Researcher: The target is bacterial small ribosomal subunit protein uS9: MATIQTIGRRKTSIARVTLTEGNGEVIINGVDGKEYFPILIQQAKLNRPFQLTETEGKFDVVALVDGGGITGQVEALRLGIARALVEADPEHKPKLKAENLMTRDPRAVERKKFGRKKARKRYQFSKR

The starting binder is: SEEEREAELREVVAMAEETIGAPLENVTLDVDYEEDQTVYTFRFPNGNVLIIIVEHDEDEEEQ

The predicted pose of the binder on its target:
């Protein structure tokens, strides 16, 4: 089975998320996810991508977060989970995008920036 | 700018190599430049995937 990892980076903070097929376990910085984020609202935010894609209980999450505040860490983790779920099955993308889970700042998604160009490039790394 | 994108790519590649503990070999990288972030998707020969997301703030330039 393939392992999907996501790493979110902004200036002073980083969130590393590993998503594997499993039974719904969440470990953050070496501790149980409910212990790391004891506030129920934050636990619900982390579970939302699984609810939207109907994959609750199907994946394990192992995460390492550094920097930022607790709220920012929750959002970075949620973004990482959402991106990993889309990689696991592209049909998850419309469901996650509808609630703006594909970006940490939903207002940026609603606001089109002058001068920024969307583009896609592909690189191939050979033996070097 | 192209120079900023190249510098970011070098940093992201180094981060990917650090994450897997090895140089990248036979890896496909897809880079999606979005409005508020750049998404780097590394696809490995064993089927594993590494996604690195670099967020951009409003009108801030990289240092």
């Amino acid at each position: 089975m393939a392992t999907i990892q996501t790493i979110g980076r902004r200036k002073t903070s980083i969130a590393r998320v590993t998503l594997t097929e499993g039974n719904g376990e969440v470990i953050i910085n070496g501790v149980d996810g409910k212990e790391y984020f004891p506030i129920l609202i934050q636990q619900a935010k982390l579970n939302r991508p699984f609810q939207l894609t109907e994959t609750e209980g199907k994946f394990d999450v192992v995460a390492l977060v550094d920097g930022g505040g607790i709220t920012g860490q929750v959002e970075a983790l949620r973004l990482g989970i959402a991106r990993a779920l889309v990689e696991a099955d592209p049909e998850h993308k419309p469901k996650l995008k509808a609630e703006n889970l594909m970006t940490r700042d939903p207002r940026a998604v609603e606001r089109k920036k002058f001068g920024r160009k969307k583009a896609r490039k592909r690189y191939q790394f050979s033996k070097r | 700018s192209e120079e900023e994108r190249e510098a970011e790519l070098r940093e992201v590649v180094a981060m990917a190599e650090e994450t897997i503990g090895a140089p990248l070999e036979n890896v496909t990288l897809d880079v999606d430049y979005e409005e508020d972030q750049t998404v780097y998707t590394f696809r490995f020969p064993n089927g594993n995937v590494l996604i690195i997301i670099v967020e951009h703030d409003e009108d801030e330039e990289e240092q």

Modeller: Every structure and outcome here comes from a prediction model, with no binding measured.

Researcher: The first design is E35P/V54N. Binder loop residue E35 makes a backbone hydrogen bond to target R116, and V54, in strand 3, grazes target R9. What happens?

Modeller: It ranks better and becomes the baseline. P35 rests against target K112, and N54 hydrogen-bonds to R9. A stiffer loop or a polar partner for arginine could explain the gain.

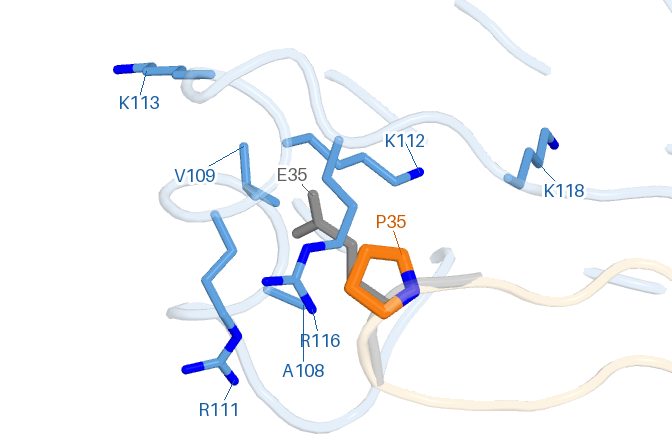
E35P near target K112 and R116, with the old side chain gray, the new one orange and target residues blue. These views use one predicted model apiece and draw its polar contacts as dashes; the text counts only contacts that most of the models share.

Researcher: What about Y33F/Q37E/E55L, across three strands? Y33 contacts target A119 and K121, Q37 hydrogen-bonds to target M102's backbone, and E55 pairs with target R9, touches R10 and salt-bridges R104.

Modeller: It ranks far worse. The model cannot place the binder reliably, so new contacts are unknown. Removing the acid beside R104 may contribute.

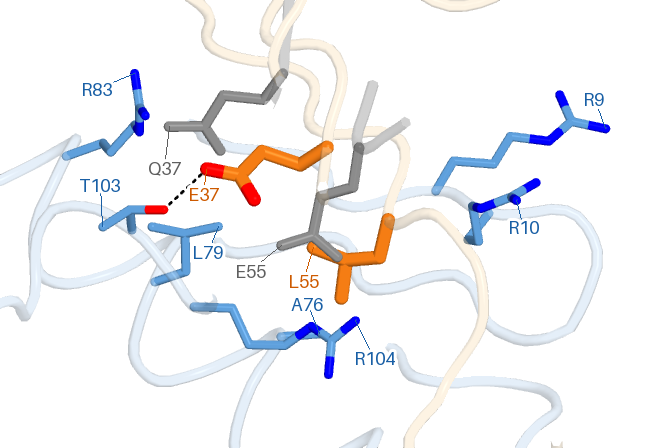
E55L and Q37E near target R10, R83, T103 and R104.

Researcher: And T28V/D36F/N54D? The old residues hydrogen-bond to target Q124, T103 and R9, respectively.

Modeller: This is computed to be unfavorable. V28 still touches target R122, F36 meets target G115, and D54 salt-bridges R9. Losing the bonds to Q124 and T103 may outweigh the new charge pair.

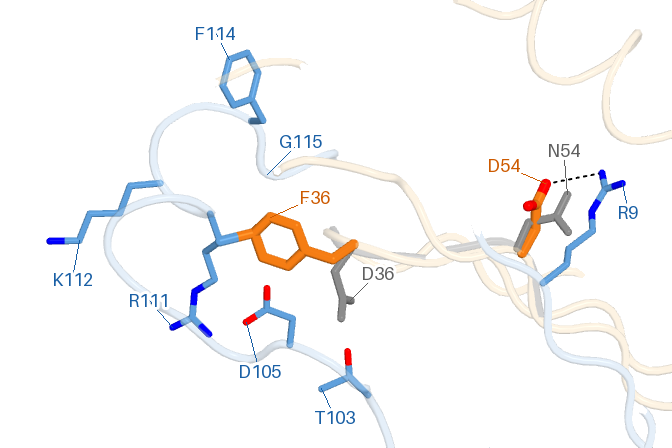
D36F and N54D near target R9, T103 and G115.

Researcher: How does L29A fare? In strand 1, L29 pairs with target Y123's backbone and leans on the Y123 and F125 rings.

Modeller: It ranks about the same, so the baseline stays. Alanine keeps the backbone bond and the F125 contact, suggesting that leucine's extra bulk is dispensable.

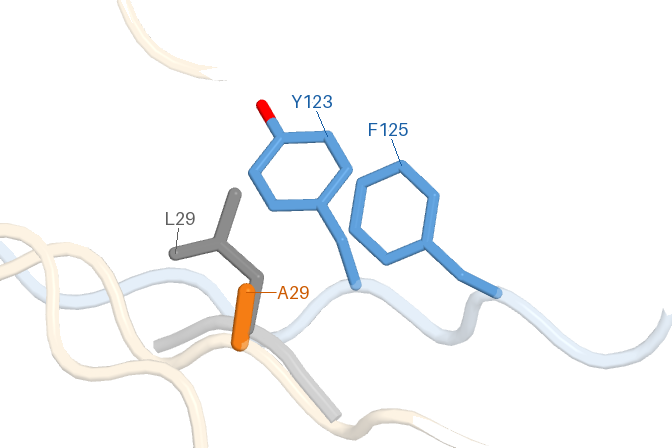
L29A beside target Y123 and F125.

Researcher: Take D30A/N48G/E62G. D30 in strand 1 salt-bridges target R122, N48 in strand 3 hydrogen-bonds to target T3, and E62 in helix 2 salt-bridges target K11.

Modeller: That design is less likely to bind, by the model. All three interactions disappear, as do binder T28's contacts with target R122 and Q124. The small replacements probably strip away useful polar contacts, though their shares are unclear.

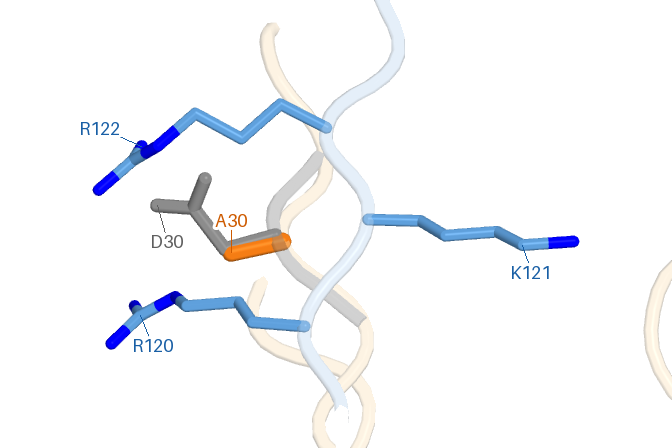
D30A beside target R120, K121 and R122.

Researcher: What of M15F/D36Y/E61Q? M15, in helix 1, lies against target I7 and R9, loop residue D36 hydrogen-bonds to target T103, and E61 has no lasting partner.

Modeller: It ranks better and is the new baseline. F15 additionally reaches target I14, Y36 settles against target R107 and A108, and Q61 stays free. The rings may cover more surface, offsetting binder T19's lost bond to target R16, but neither can be credited alone.

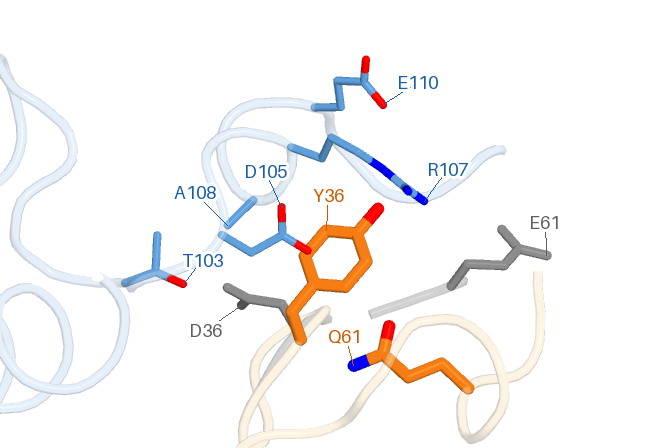
D36Y and E61Q with target T103, R107 and A108.

Researcher: Consider F15H/I51S. F15 covers target I7, R9 and I14. I51, in strand 3, pairs with target Q5 and I7 and touches T6, R83 and E87.

Modeller: It is computed to be strongly unfavorable. H15 hydrogen-bonds to R9 but leaves I7 and I14. S51 keeps its backbone bonds but loses R83 and E87. Polar groups seem a poor exchange for this nonpolar packing.

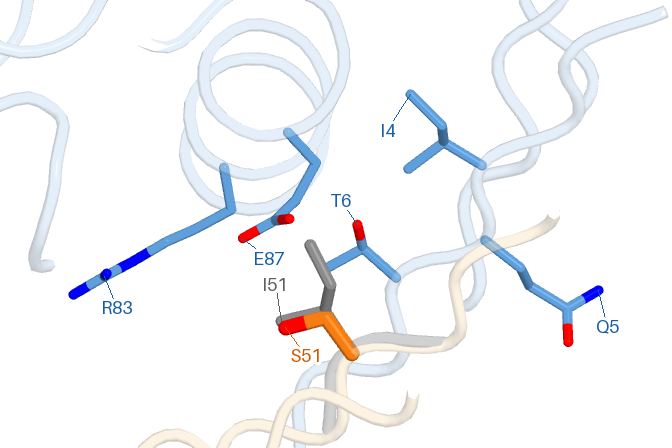
I51S among target T6, R83 and E87.

Researcher: And E11P/E25Q? E11, in helix 1, salt-bridges target R9, while loop residue E25 rests against target K127.

Modeller: This ranks far worse. P11 loses R9, and Q25 only brushes target F125 and K127. Both replacements remove an acid beside a basic residue, and proline may also distort the helix.

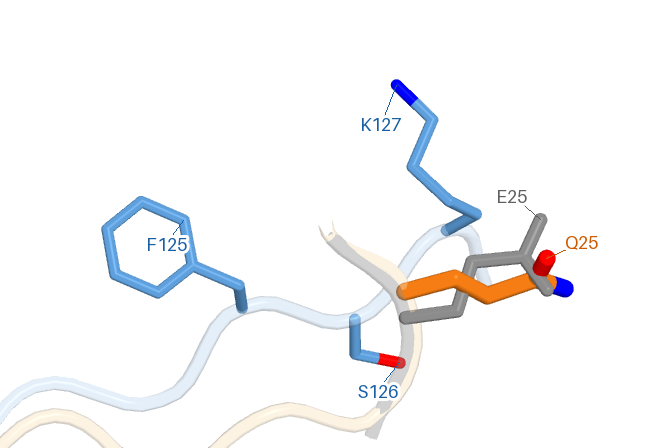
E25Q near target F125, S126 and K127.

Researcher: How about L29A/E58P/E62Q? L29 contacts target Y123 and F125. In helix 2, E58 skims target R107, and E62 now lacks a regular partner.

Modeller: The ranking is essentially unchanged, and the baseline stays. A29 retains its backbone bond, P58 grazes target R10 and D105, and Q62 remains free. These peripheral acids appear to contribute little.

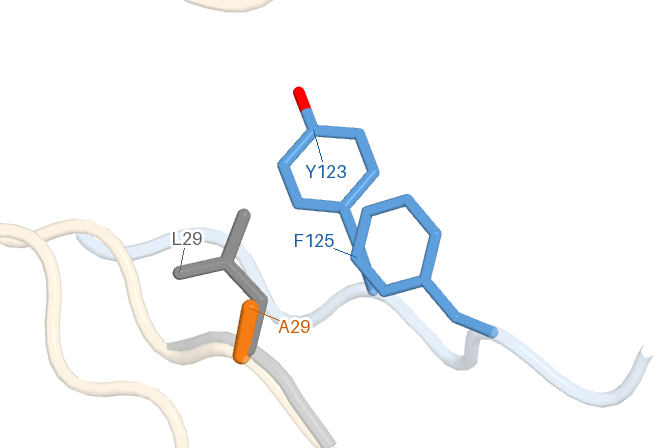
L29A with target Y123 and F125.

Researcher: What does L29F/D32P/E55F do? L29 pairs with target Y123, D32 in the same strand salt-bridges target R120, and E55 salt-bridges target R10 and R104.

Modeller: It is much less likely to bind, by the model. F55 gains contact with target G8 and L79 but forfeits the salt bridges. P32 disengages, and binder F29 and N26 lose their backbone bonds to the target. Proline may disrupt strand 1, compounding the lost charges.

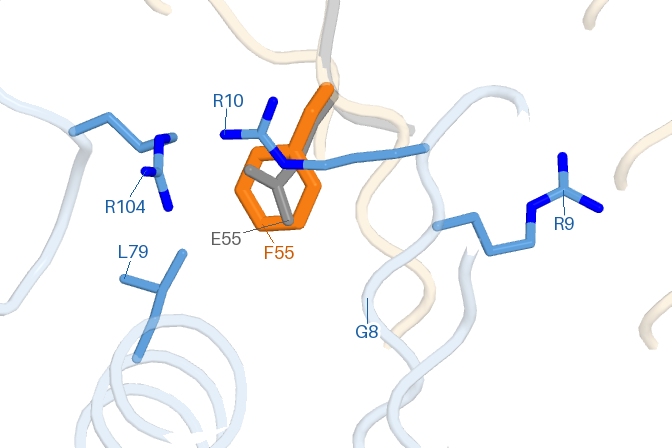
E55F among target G8, R9, R10, L79 and R104.

Researcher: What about E11N alone, replacing the acid that salt-bridges target R9?

Modeller: It ranks worse. N11 hydrogen-bonds to R9, and binder Q37 loses contact with target T103. A neutral hydrogen bond apparently cannot substitute for the charge pair here.

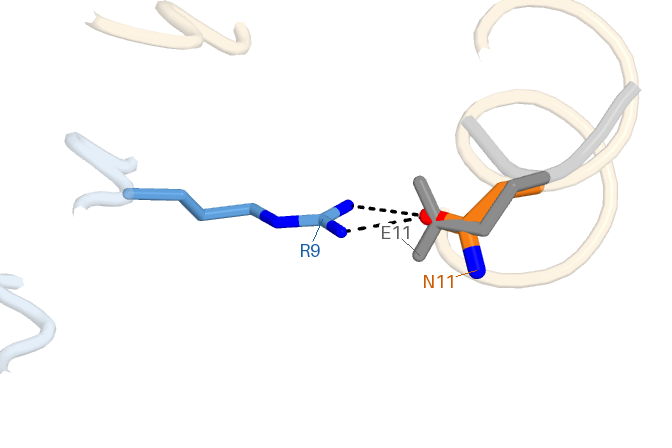
E11N beside target R9.

Researcher: And L29A on the present baseline, where leucine still touches target Y123 and F125?

Modeller: It is computed to be neutral and is not kept. The backbone bond and F125 contact survive again, which seems sufficient.

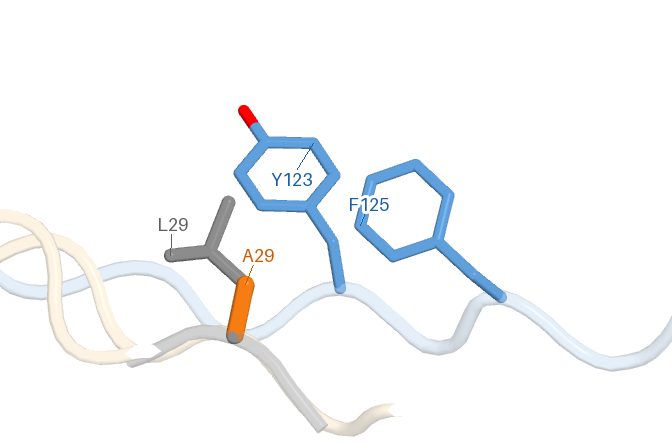
L29A next to target Y123 and F125.

Researcher: Take Y36D/Q37F/E58D. Y36 lies against target R107 and A108, Q37 engages target M102 and T103, and E58 skims R107.

Modeller: This is computed to be unfavorable. D36 touches target K112 and D58 salt-bridges it, but F37 makes only glancing contacts, and binder E34 loses its salt bridge to target R83. The new charge pair probably fails to repay the losses around the loop.

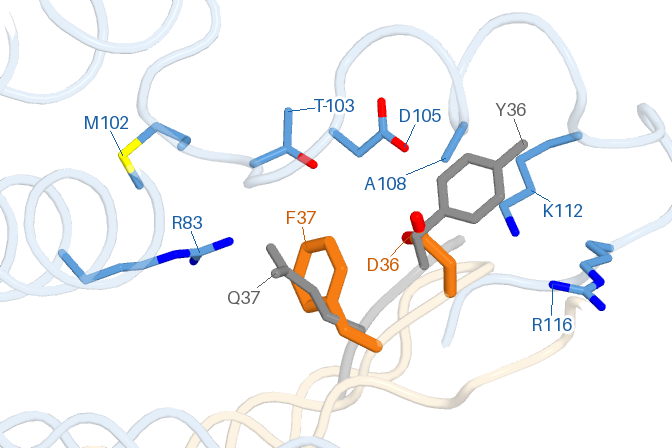
Y36D and Q37F near target R83, M102, A108 and K112.

Researcher: What of V27T/V49W? V27 pairs with target F125's backbone. V49, in strand 3, pairs with target T3 and Q5 and touches I4 and E87.

Modeller: It ranks far worse. No dependable arrangement emerges, so contacts cannot explain it. Tryptophan may be too bulky for valine's place, though T27 could also contribute.

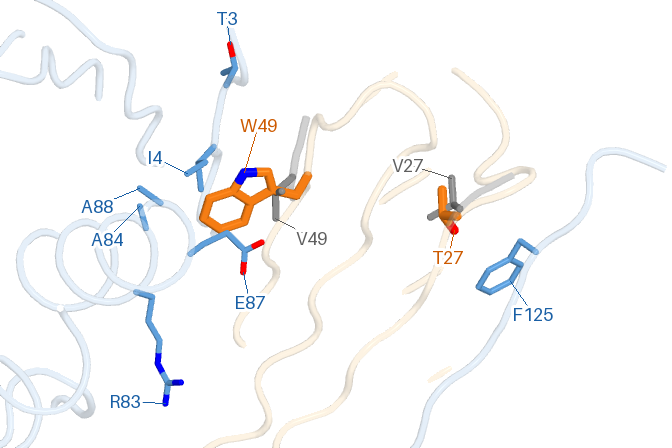
V49W and V27T laid onto the earlier design's pose, near target I4, E87 and F125.

Researcher: How does V12T fare? V12, in helix 1, just brushes target R9.

Modeller: It ranks level with the baseline and is not adopted. T12 hydrogen-bonds to R9, perhaps adding little because binder E11 and N54 already engage that arginine.

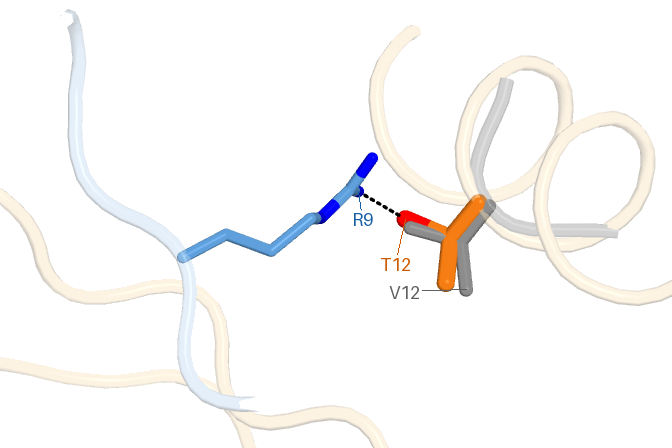
V12T beside target R9.

Researcher: And V12T/L29A/E58P together? V12 grazes target R9, L29 contacts target Y123 and F125, and E58 skims target R107.

Modeller: It is about as likely to bind, by the model, so the baseline holds. T12 bonds to R9, A29 keeps its backbone pairing, and P58 meets R107. These positions seem tolerant of the replacements.

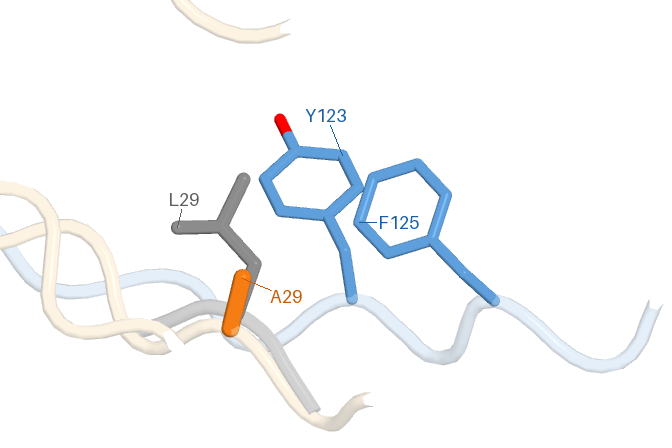
L29A alongside target Y123 and F125.

Researcher: What about E4F? E4, early in helix 1, has no persistent contact with the target.

Modeller: It ranks better and becomes the baseline. F4 has no persistent contact either, and binder I53 stops touching target T6, so the contacts do not explain the gain.

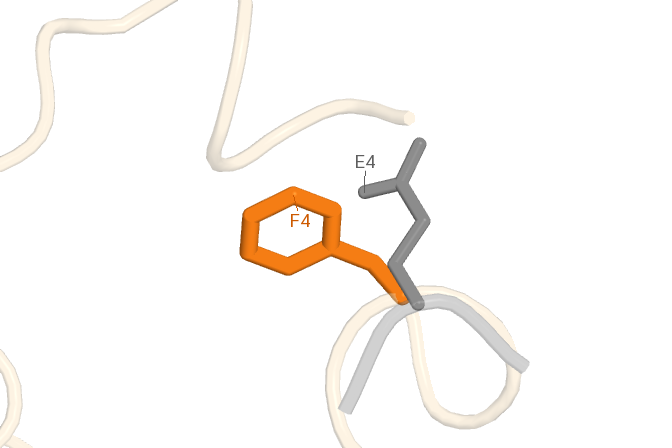
E4F, with no target residue close enough to be drawn.

Researcher: Which design is best overall?

Modeller: The one carrying E4F/M15F/E35P/D36Y/V54N/E61Q, which ranks far better than the start and has a confidently predicted interface: SEEFREAELREVVAFAEETIGAPLENVTLDVDYEPYQTVYTFRFPNGNVLIIINEHDEDEQEQ

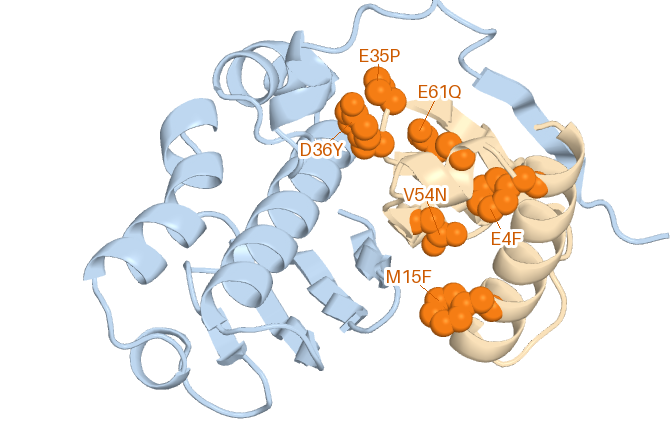
The final complex, target pale blue and binder pale orange, with side chains that differ from the start as orange spheres.

Researcher: What does this target want from a binder?

Modeller: The predictions favor backbone pairing along two stretches: binder strand 1 with target A119 to F125, and strand 3 with target T3 to R9. Nonpolar side chains support this, with an aromatic at binder position 15 over target I7 and I14, and branched aliphatics at binder 49, 51 and 53.

They also favor acids facing target arginines: binder E11 at R9, D30 and D32 around R120 and R122, and E55 at R10 and R104. Of these, only E11 is isolated by a single replacement. Binder N54 and Q37 supply hydrogen bonds, while Y36 covers target R107 and A108. Position 29 tolerates alanine, and 12 tolerates threonine.

The model disfavors removing those acids. It also disfavors designs with proline at binder 11 or 32, polar residues at 15 and 51, or tryptophan at 49, although these warnings all come from combined replacements.